# Minibinder design against flagellar protein FlgN

The target is the bacterial flagellar protein FlgN.

Target sequence: MKSVRGEFVRKLGCLRLELQHLEESLRTNNLSGIEDQSRSIQDLLLDLVKQQRKLTRAEQLSLRPRFASLREDALHSLEVARRILDDSLEAMLVLVKSVQETSGYGRDAQGTSIMVDRKA

Starting binder sequence: MEEFKKELEEKIDELMELAEEAFEEIDKIELDDPPGRERVERIFYLLFELLFGLIALIMSNKEGSKKAYEEAMKEIKELMKELKEMIKKLKK

Nothing here was tested in the lab; all structures and effects on binding are computed predictions.

## The binder's helices and connecting loop

The first variant combined L31F, D33E, F48G and L57A, and its predicted affinity was lower than that of the parent (the best design so far, here the starting one). Binder Phe48 had rested among target Leu19, Ile41, Leu45 and Ala74, and binder Leu57 against target Leu85. Glycine and alanine remove much of that nonpolar surface, a plausible cause, although the loop changes near target Arg57, Leu61 and Arg64 may also have contributed. No reliable pose emerged.

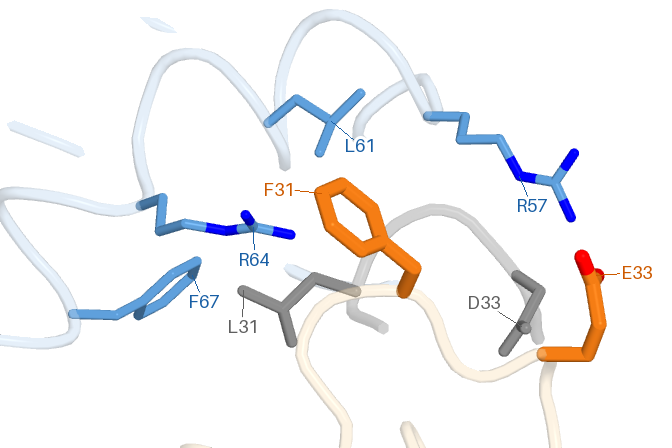
L31F and D33E overlaid on the parent's pose near target Arg57, Leu61 and Arg64, with old side chains gray, new ones orange and target residues blue. Only one of the repeated predictions is pictured each time, with dashes for its possible hydrogen bonds; some don't hold up in repeat predictions, and the text doesn't count them.

M1V, P34Y and L57M together also lowered predicted affinity. Binder Met1 and Pro34 had only grazed target Leu93 and Arg57, respectively, while the change at 57 put a more flexible chain where leucine had met target Leu85. The binding geometry was uncertain, and no single change could be blamed.

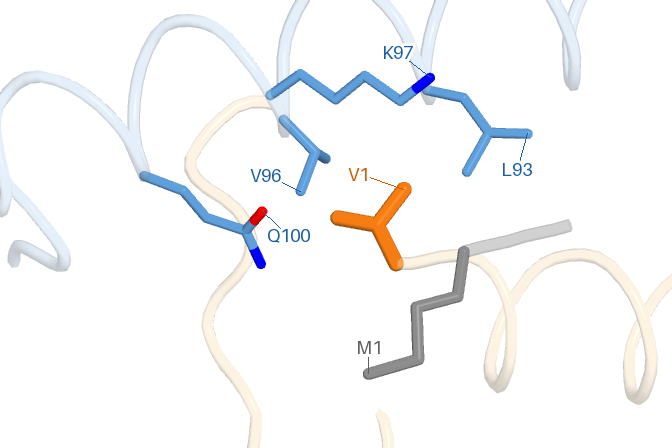
M1V near target Leu93, Val96 and Lys97.

With E2D, L47F and L54Y, predicted affinity was much lower. Binder Glu2 had no stable partner, but Leu47 had lain against target Ala74 and Leu78, and binder Leu54 against target Ala81. Adding both aromatic rings may have crowded this face, though the model gave no dependable complex to check.

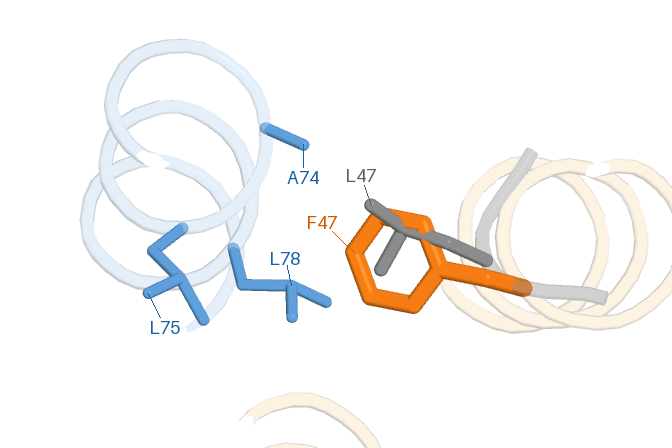
L47F beside target Ala74, Leu75 and Leu78.

A variant carrying I12F, F48K and M59F had far lower predicted affinity. Binder Ile12 had touched target Arg82 and Leu85, and binder Met59 target Leu31 and Ile34. Both became bulkier, while position 48 gained a charge in nonpolar surroundings. Burying lysine is usually costly, but the changes were not separated and the pose was unresolved.

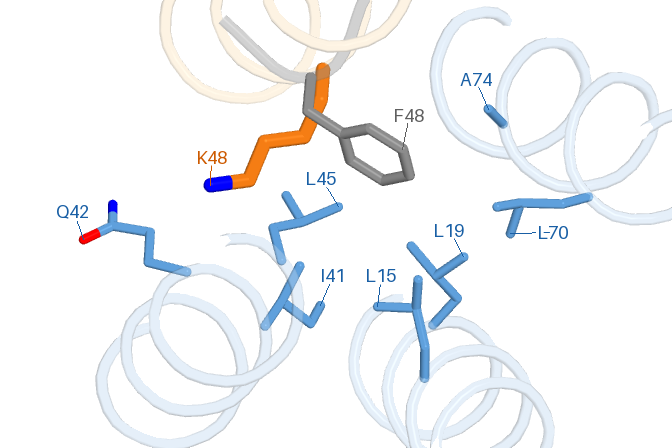
F48K overlaid on the parent's pose among target Leu19, Ile41, Leu45 and Ala74.

L54I alone sharply lowered predicted affinity. Binder Leu54 had contacted target Ala81, and the isoleucine variant could not be placed with confidence. Isoleucine is the same size but branches closer to the backbone; the contacts did not explain so large an effect.

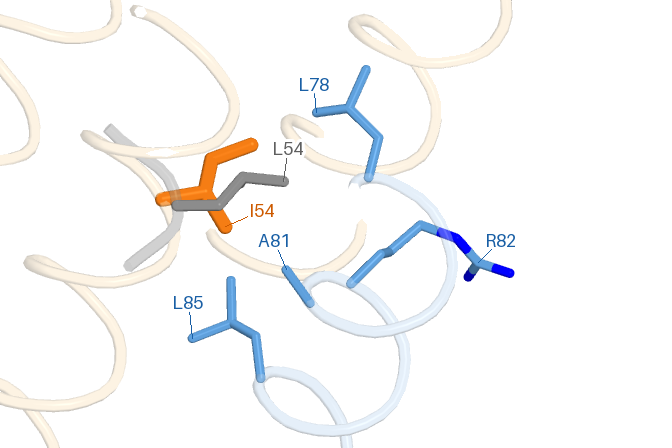
L54I overlaid on the parent's pose near target Ala81 and Leu85.

For R37P, predicted affinity was lower. Binder Arg37, early in the second helix, had hydrogen-bonded to target Gln60 while sitting near the like-charged target Arg57. Proline lacks a backbone NH and may have disturbed the helix, though no trustworthy pose was available to confirm this.

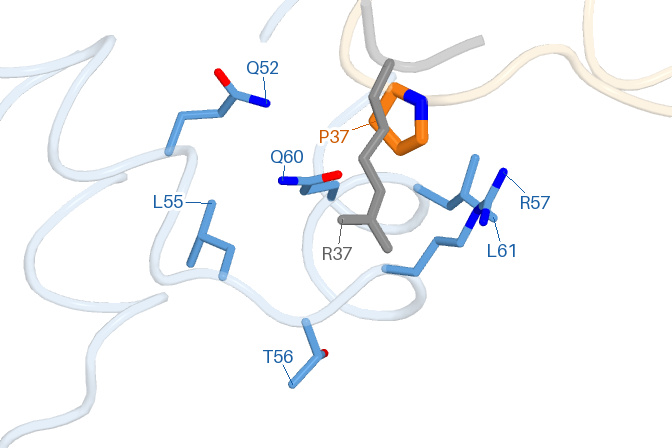
R37P near target Arg57 and Gln60.

E30S, F52L and M59V jointly gave lower predicted affinity. Binder Glu30 had made no lasting contact, Phe52 had covered target Ser38, Ile41, Gln42 and Leu45, and binder Met59 had reached target Leu31 and Ile34. The side chains at 52 and 59 both shrank, but with the complex poorly defined the cause stayed open.

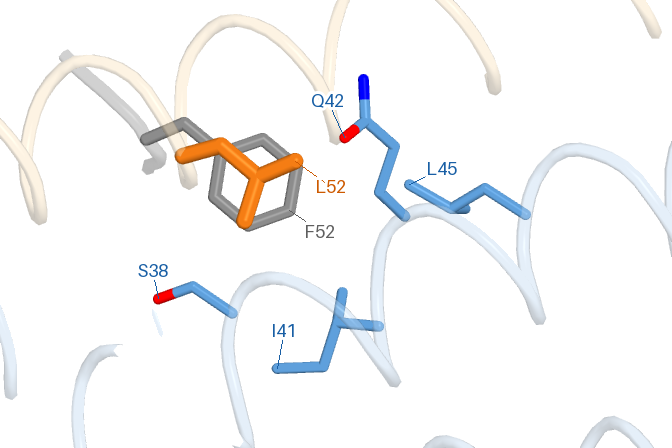
F52L beside target Ser38, Ile41, Gln42 and Leu45.

## The second helix and its neighbors

N61L gave much higher predicted affinity and became the parent. Binder Asn61 had hydrogen-bonded to the backbone of target Ser88 and touched target Met92. Leucine gave up that bond and nestled among target Leu85, Ser88, Leu89 and Met92, suggesting that this largely nonpolar patch preferred a hydrocarbon to an amide. The pose also shifted, bringing binder Met1 against target Val96 and binder Phe4 against target Leu89.

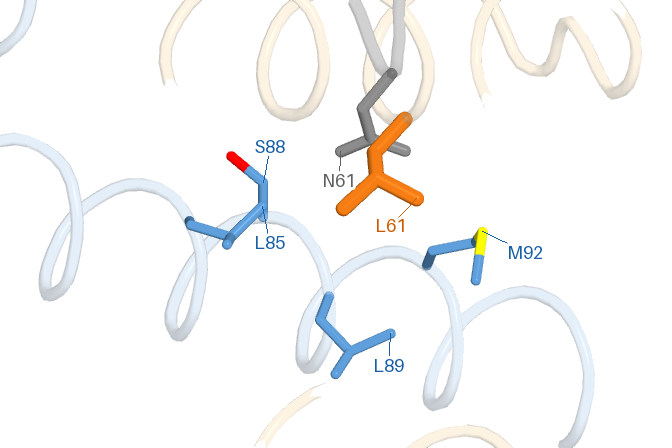
N61L among target Leu85, Ser88, Leu89 and Met92.

Predicted affinity was higher again with F23R, F52L and L54I, all of which were carried forward. On the binder's first helix, Arg23 kept phenylalanine's contact with target Leu75, lost those with Arg71 and Ala74, and formed a salt bridge with target Glu72. Binder Leu52 retained target Ser38, Ile41 and Gln42, while binder Ile54 reached target Leu85 as well as Ala81. No change could be credited individually. L54I had been strongly unfavorable alone in the starting design, so its effect apparently depended on the surrounding sequence.

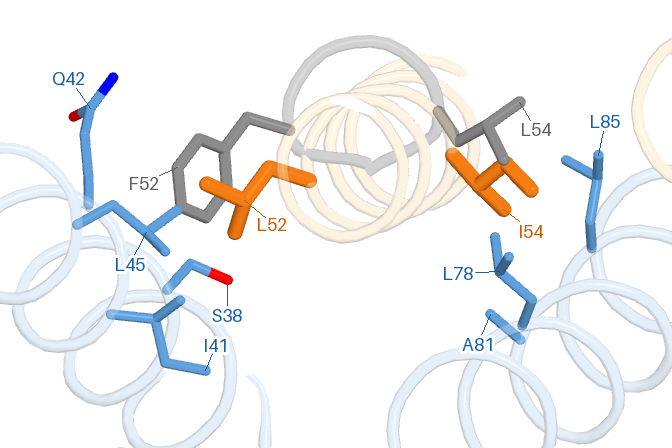
F52L and L54I with target Ser38, Ile41, Gln42, Ala81 and Leu85.

L51F left predicted affinity far lower. Binder Leu51 had sat against target Ser77 and Leu78; phenylalanine kept Leu78, lost Ser77 and reached target Leu19, Leu22 and Ala81. Meanwhile, binder Tyr45 lost its hydrogen bond to target Gln52. The ring may have wedged the surfaces out of register, so touching more residues did not mean a better fit.

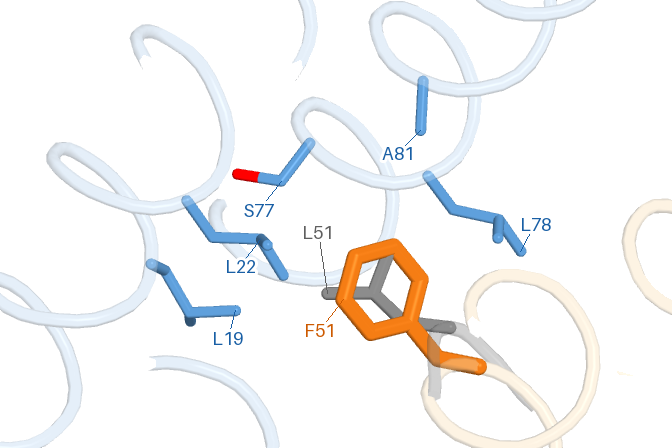
L51F among target Leu19, Leu22, Ser77, Leu78 and Ala81.

Combining R23K, F44L and F48A made predicted affinity much lower. Lysine kept the positive charge that had paired with target Glu72, but both aromatic side chains were cut back. Binder Phe44 had contacted target Leu15, Phe67, Leu70 and Arg71, and binder Phe48 target Leu15, Leu19, Leu45 and Ala74. Lost nonpolar filling was a likely cause, although no clear pose resulted.

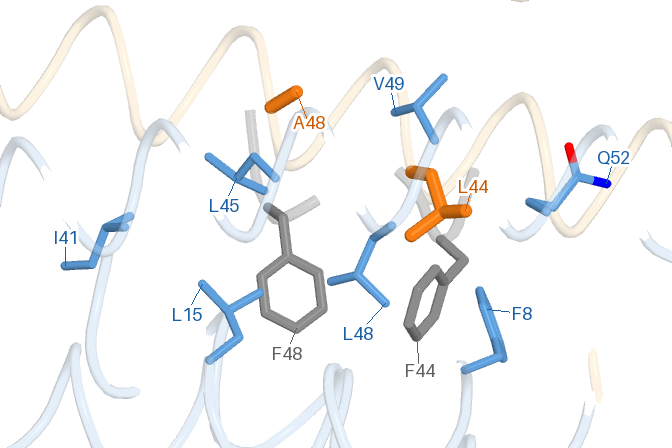
F44L and F48A near target Phe8, Leu15, Ile41 and Leu45.

The variant with E41K, L50M and I54V also had much lower predicted affinity. Binder Glu41 had hydrogen-bonded to target Gln52, binder Leu50 had only brushed target Leu78, and binder Ile54 had met target Ala81 and Leu85. Either the charge reversal or the shorter valine could have mattered, but the model settled on no convincing arrangement.

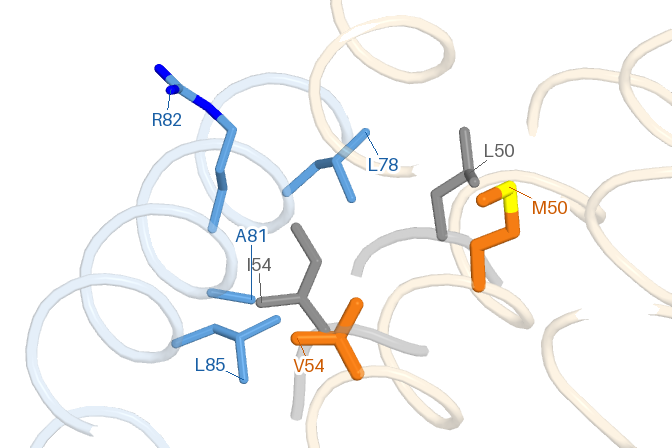
I54V and L50M near target Leu78, Ala81 and Leu85.

After D32K, E41N, F48A and L51D, predicted affinity was far lower. Binder Asp32 had hardly reached target Leu61, whereas the other changes altered the partner of target Gln52, removed the ring at 48 and put a carboxylate where leucine had met target Ser77 and Leu78. A charge in that sheltered site was probably costly, though the pose was indeterminate.

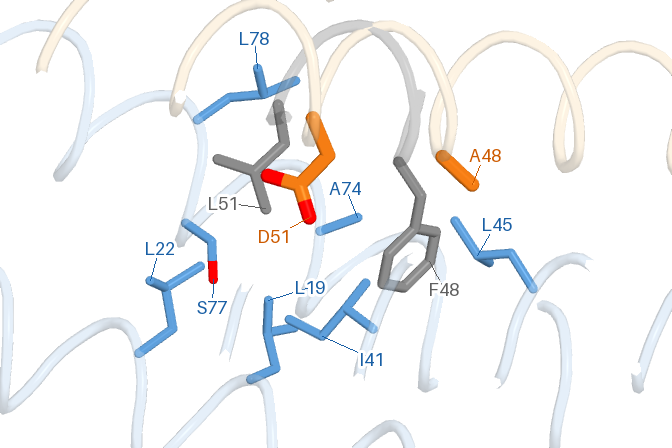
F48A and L51D overlaid on the parent's pose near target Leu19, Leu45, Ala74, Ser77 and Leu78.

## The rim and central face

L8I, E20Y, M59V and E63R together raised predicted affinity, making this variant the parent. Binder Glu63 had been close to the like-charged target Glu35; arginine formed a salt bridge with it and touched target Leu31. Binder Tyr20, replacing a glutamate with no steady partner, lay against target Leu75 and hydrogen-bonded to target Glu79. Binder Ile8 added target Leu85 to its Leu89 contact, while binder Val59 kept target Leu31 and Glu35 but lost Ile34. Better charge matching and added surface coverage were both plausible contributors.

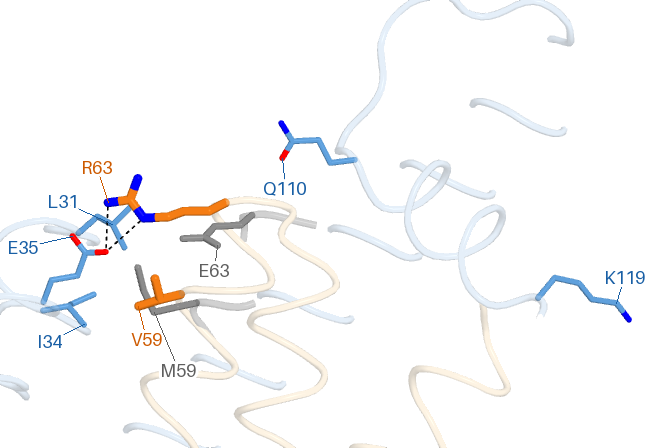
M59V and E63R beside target Leu31, Ile34 and Glu35.

With K5M, R23H and I54F, predicted affinity was about the same, and the parent was kept. Binder Met5 traded a salt bridge with target Glu90 for contacts with target Met92 and Leu93. Binder His23 exchanged the bridge to target Glu72 for a hydrogen bond to target Arg71, and binder Phe54 reached target Arg82 and Leu85 as well as Ala81. Gains and losses may have balanced.

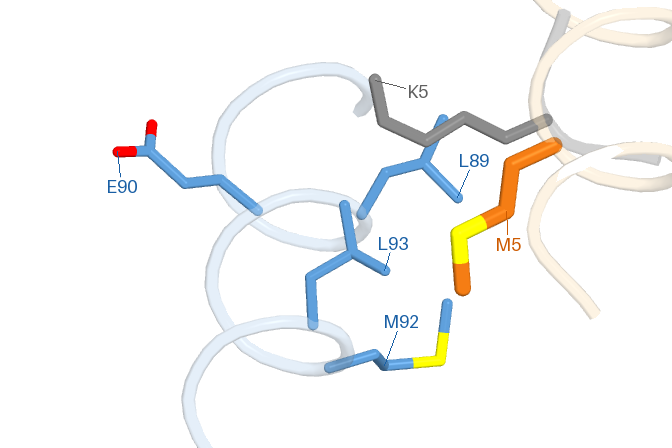
K5M near target Leu89, Glu90, Met92 and Leu93.

P35D made essentially no difference to predicted affinity and was not adopted. At the start of the binder's second helix, neither proline nor aspartate had a steady contact with the target.

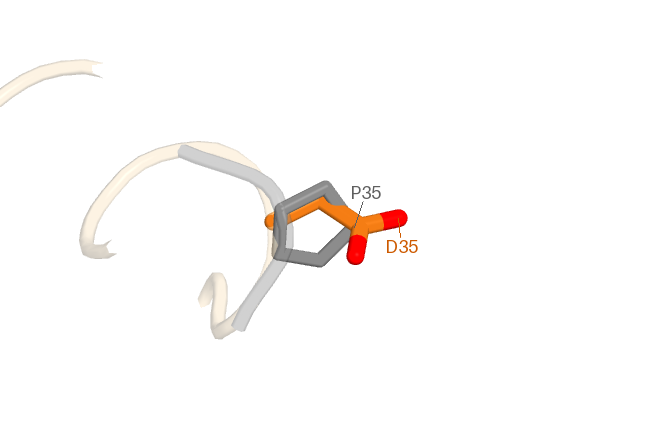
P35D, with no target residue close enough to be drawn.

On its own, F48A produced lower predicted affinity. Binder Phe48 had spanned target Leu15, Leu19, Leu45 and Ala74, whereas alanine reached only Leu45. Binder Phe44 picked up target Leu15, apparently without making up the loss. This supported the inference that the ring at 48 filled an important hydrophobic site.

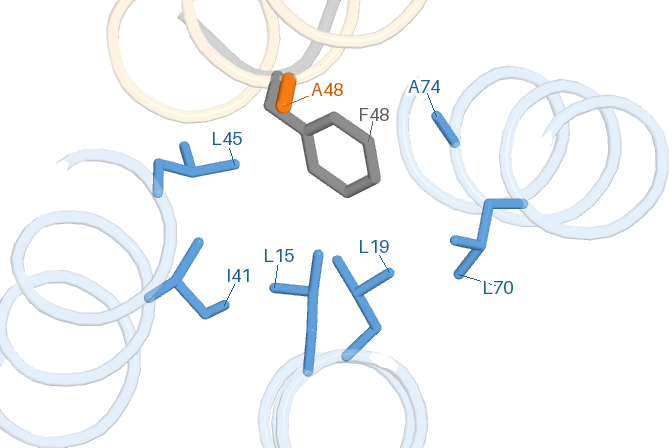
F48A among target Leu15, Leu19, Leu45 and Ala74.

Predicted affinity held roughly level with R37D, so the parent stayed. Aspartate lost binder Arg37's hydrogen bond to target Gln60 but also ended its like-charge approach to target Arg57. Binder Glu30 gained salt bridges with target Arg64 and Arg71. The arginine thus seemed dispensable, suggesting that the earlier result with R37P reflected proline's backbone constraints.

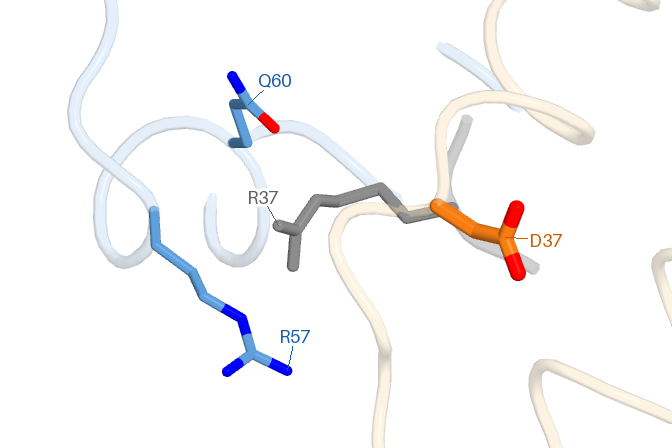
R37D near target Arg57 and Gln60.

Y20K, L31S, L51H and I55M gave much lower predicted affinity. The changes removed the tyrosine against target Leu75 and Glu79, shortened the loop side chain touching target Arg64, and put a polar ring by target Ser77 and Leu78. They also replaced binder Ile55, which had met target Leu22 and Leu26. No credible pose was found, and the effects could not be separated.

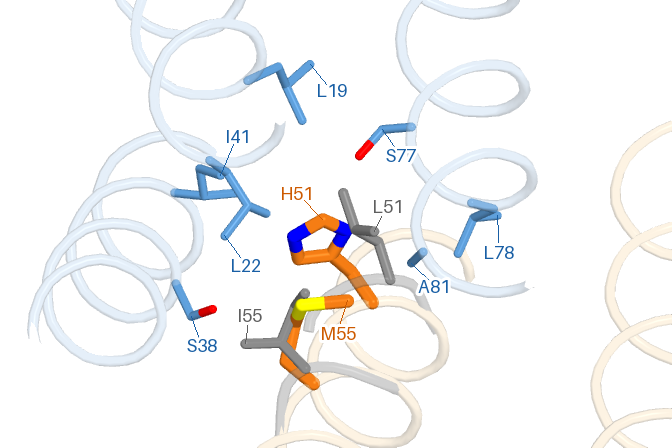
L51H and I55M near target Leu19, Leu22, Ser77 and Leu78.

## What FlgN wants from a binder

The best design carried L8I, E20Y, F23R, F52L, L54I, M59V, N61L and E63R. Its predicted affinity was much higher than the starting design's, and its interface was modelled with confidence.

Final binder sequence: MEEFKKEIEEKIDELMELAYEAREEIDKIELDDPPGRERVERIFYLLFELLLGIIALIVSLKRGSKKAYEEAMKEIKELMKELKEMIKKLKK

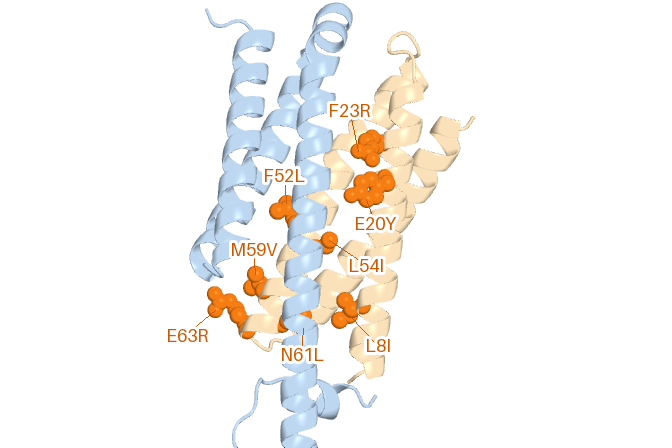
The whole final complex, with the target pale blue, the binder pale orange and side chains that differ from the start as orange spheres.

The predictions favored a well-fitted hydrophobic face on the binder's second helix. Single changes gave the clearest evidence: leucine over asparagine at 61, against target Leu89 and Met92; phenylalanine over alanine at 48, among target Leu15, Leu19, Leu45 and Ala74; and leucine over phenylalanine at 51, against target Ser77 and Leu78. Binder Phe44, Tyr45, Leu52, Ile55 and Ile58 extended that face, while the preference at 54 depended on context.

Around it, the favored design paired binder Arg63 with target Glu35, binder Arg23 with target Glu72, and binder Tyr20 with target Glu79, though each arrived alongside other changes. Binder positions 35 and 37 accepted aspartate without a predicted gain.

The predictions argued against shrinking the side chain at binder position 48, enlarging that at 51 to a ring, or putting proline at 37. Charged or polar residues at 48 and 51 were also disfavored, though they appeared only in combination with other changes.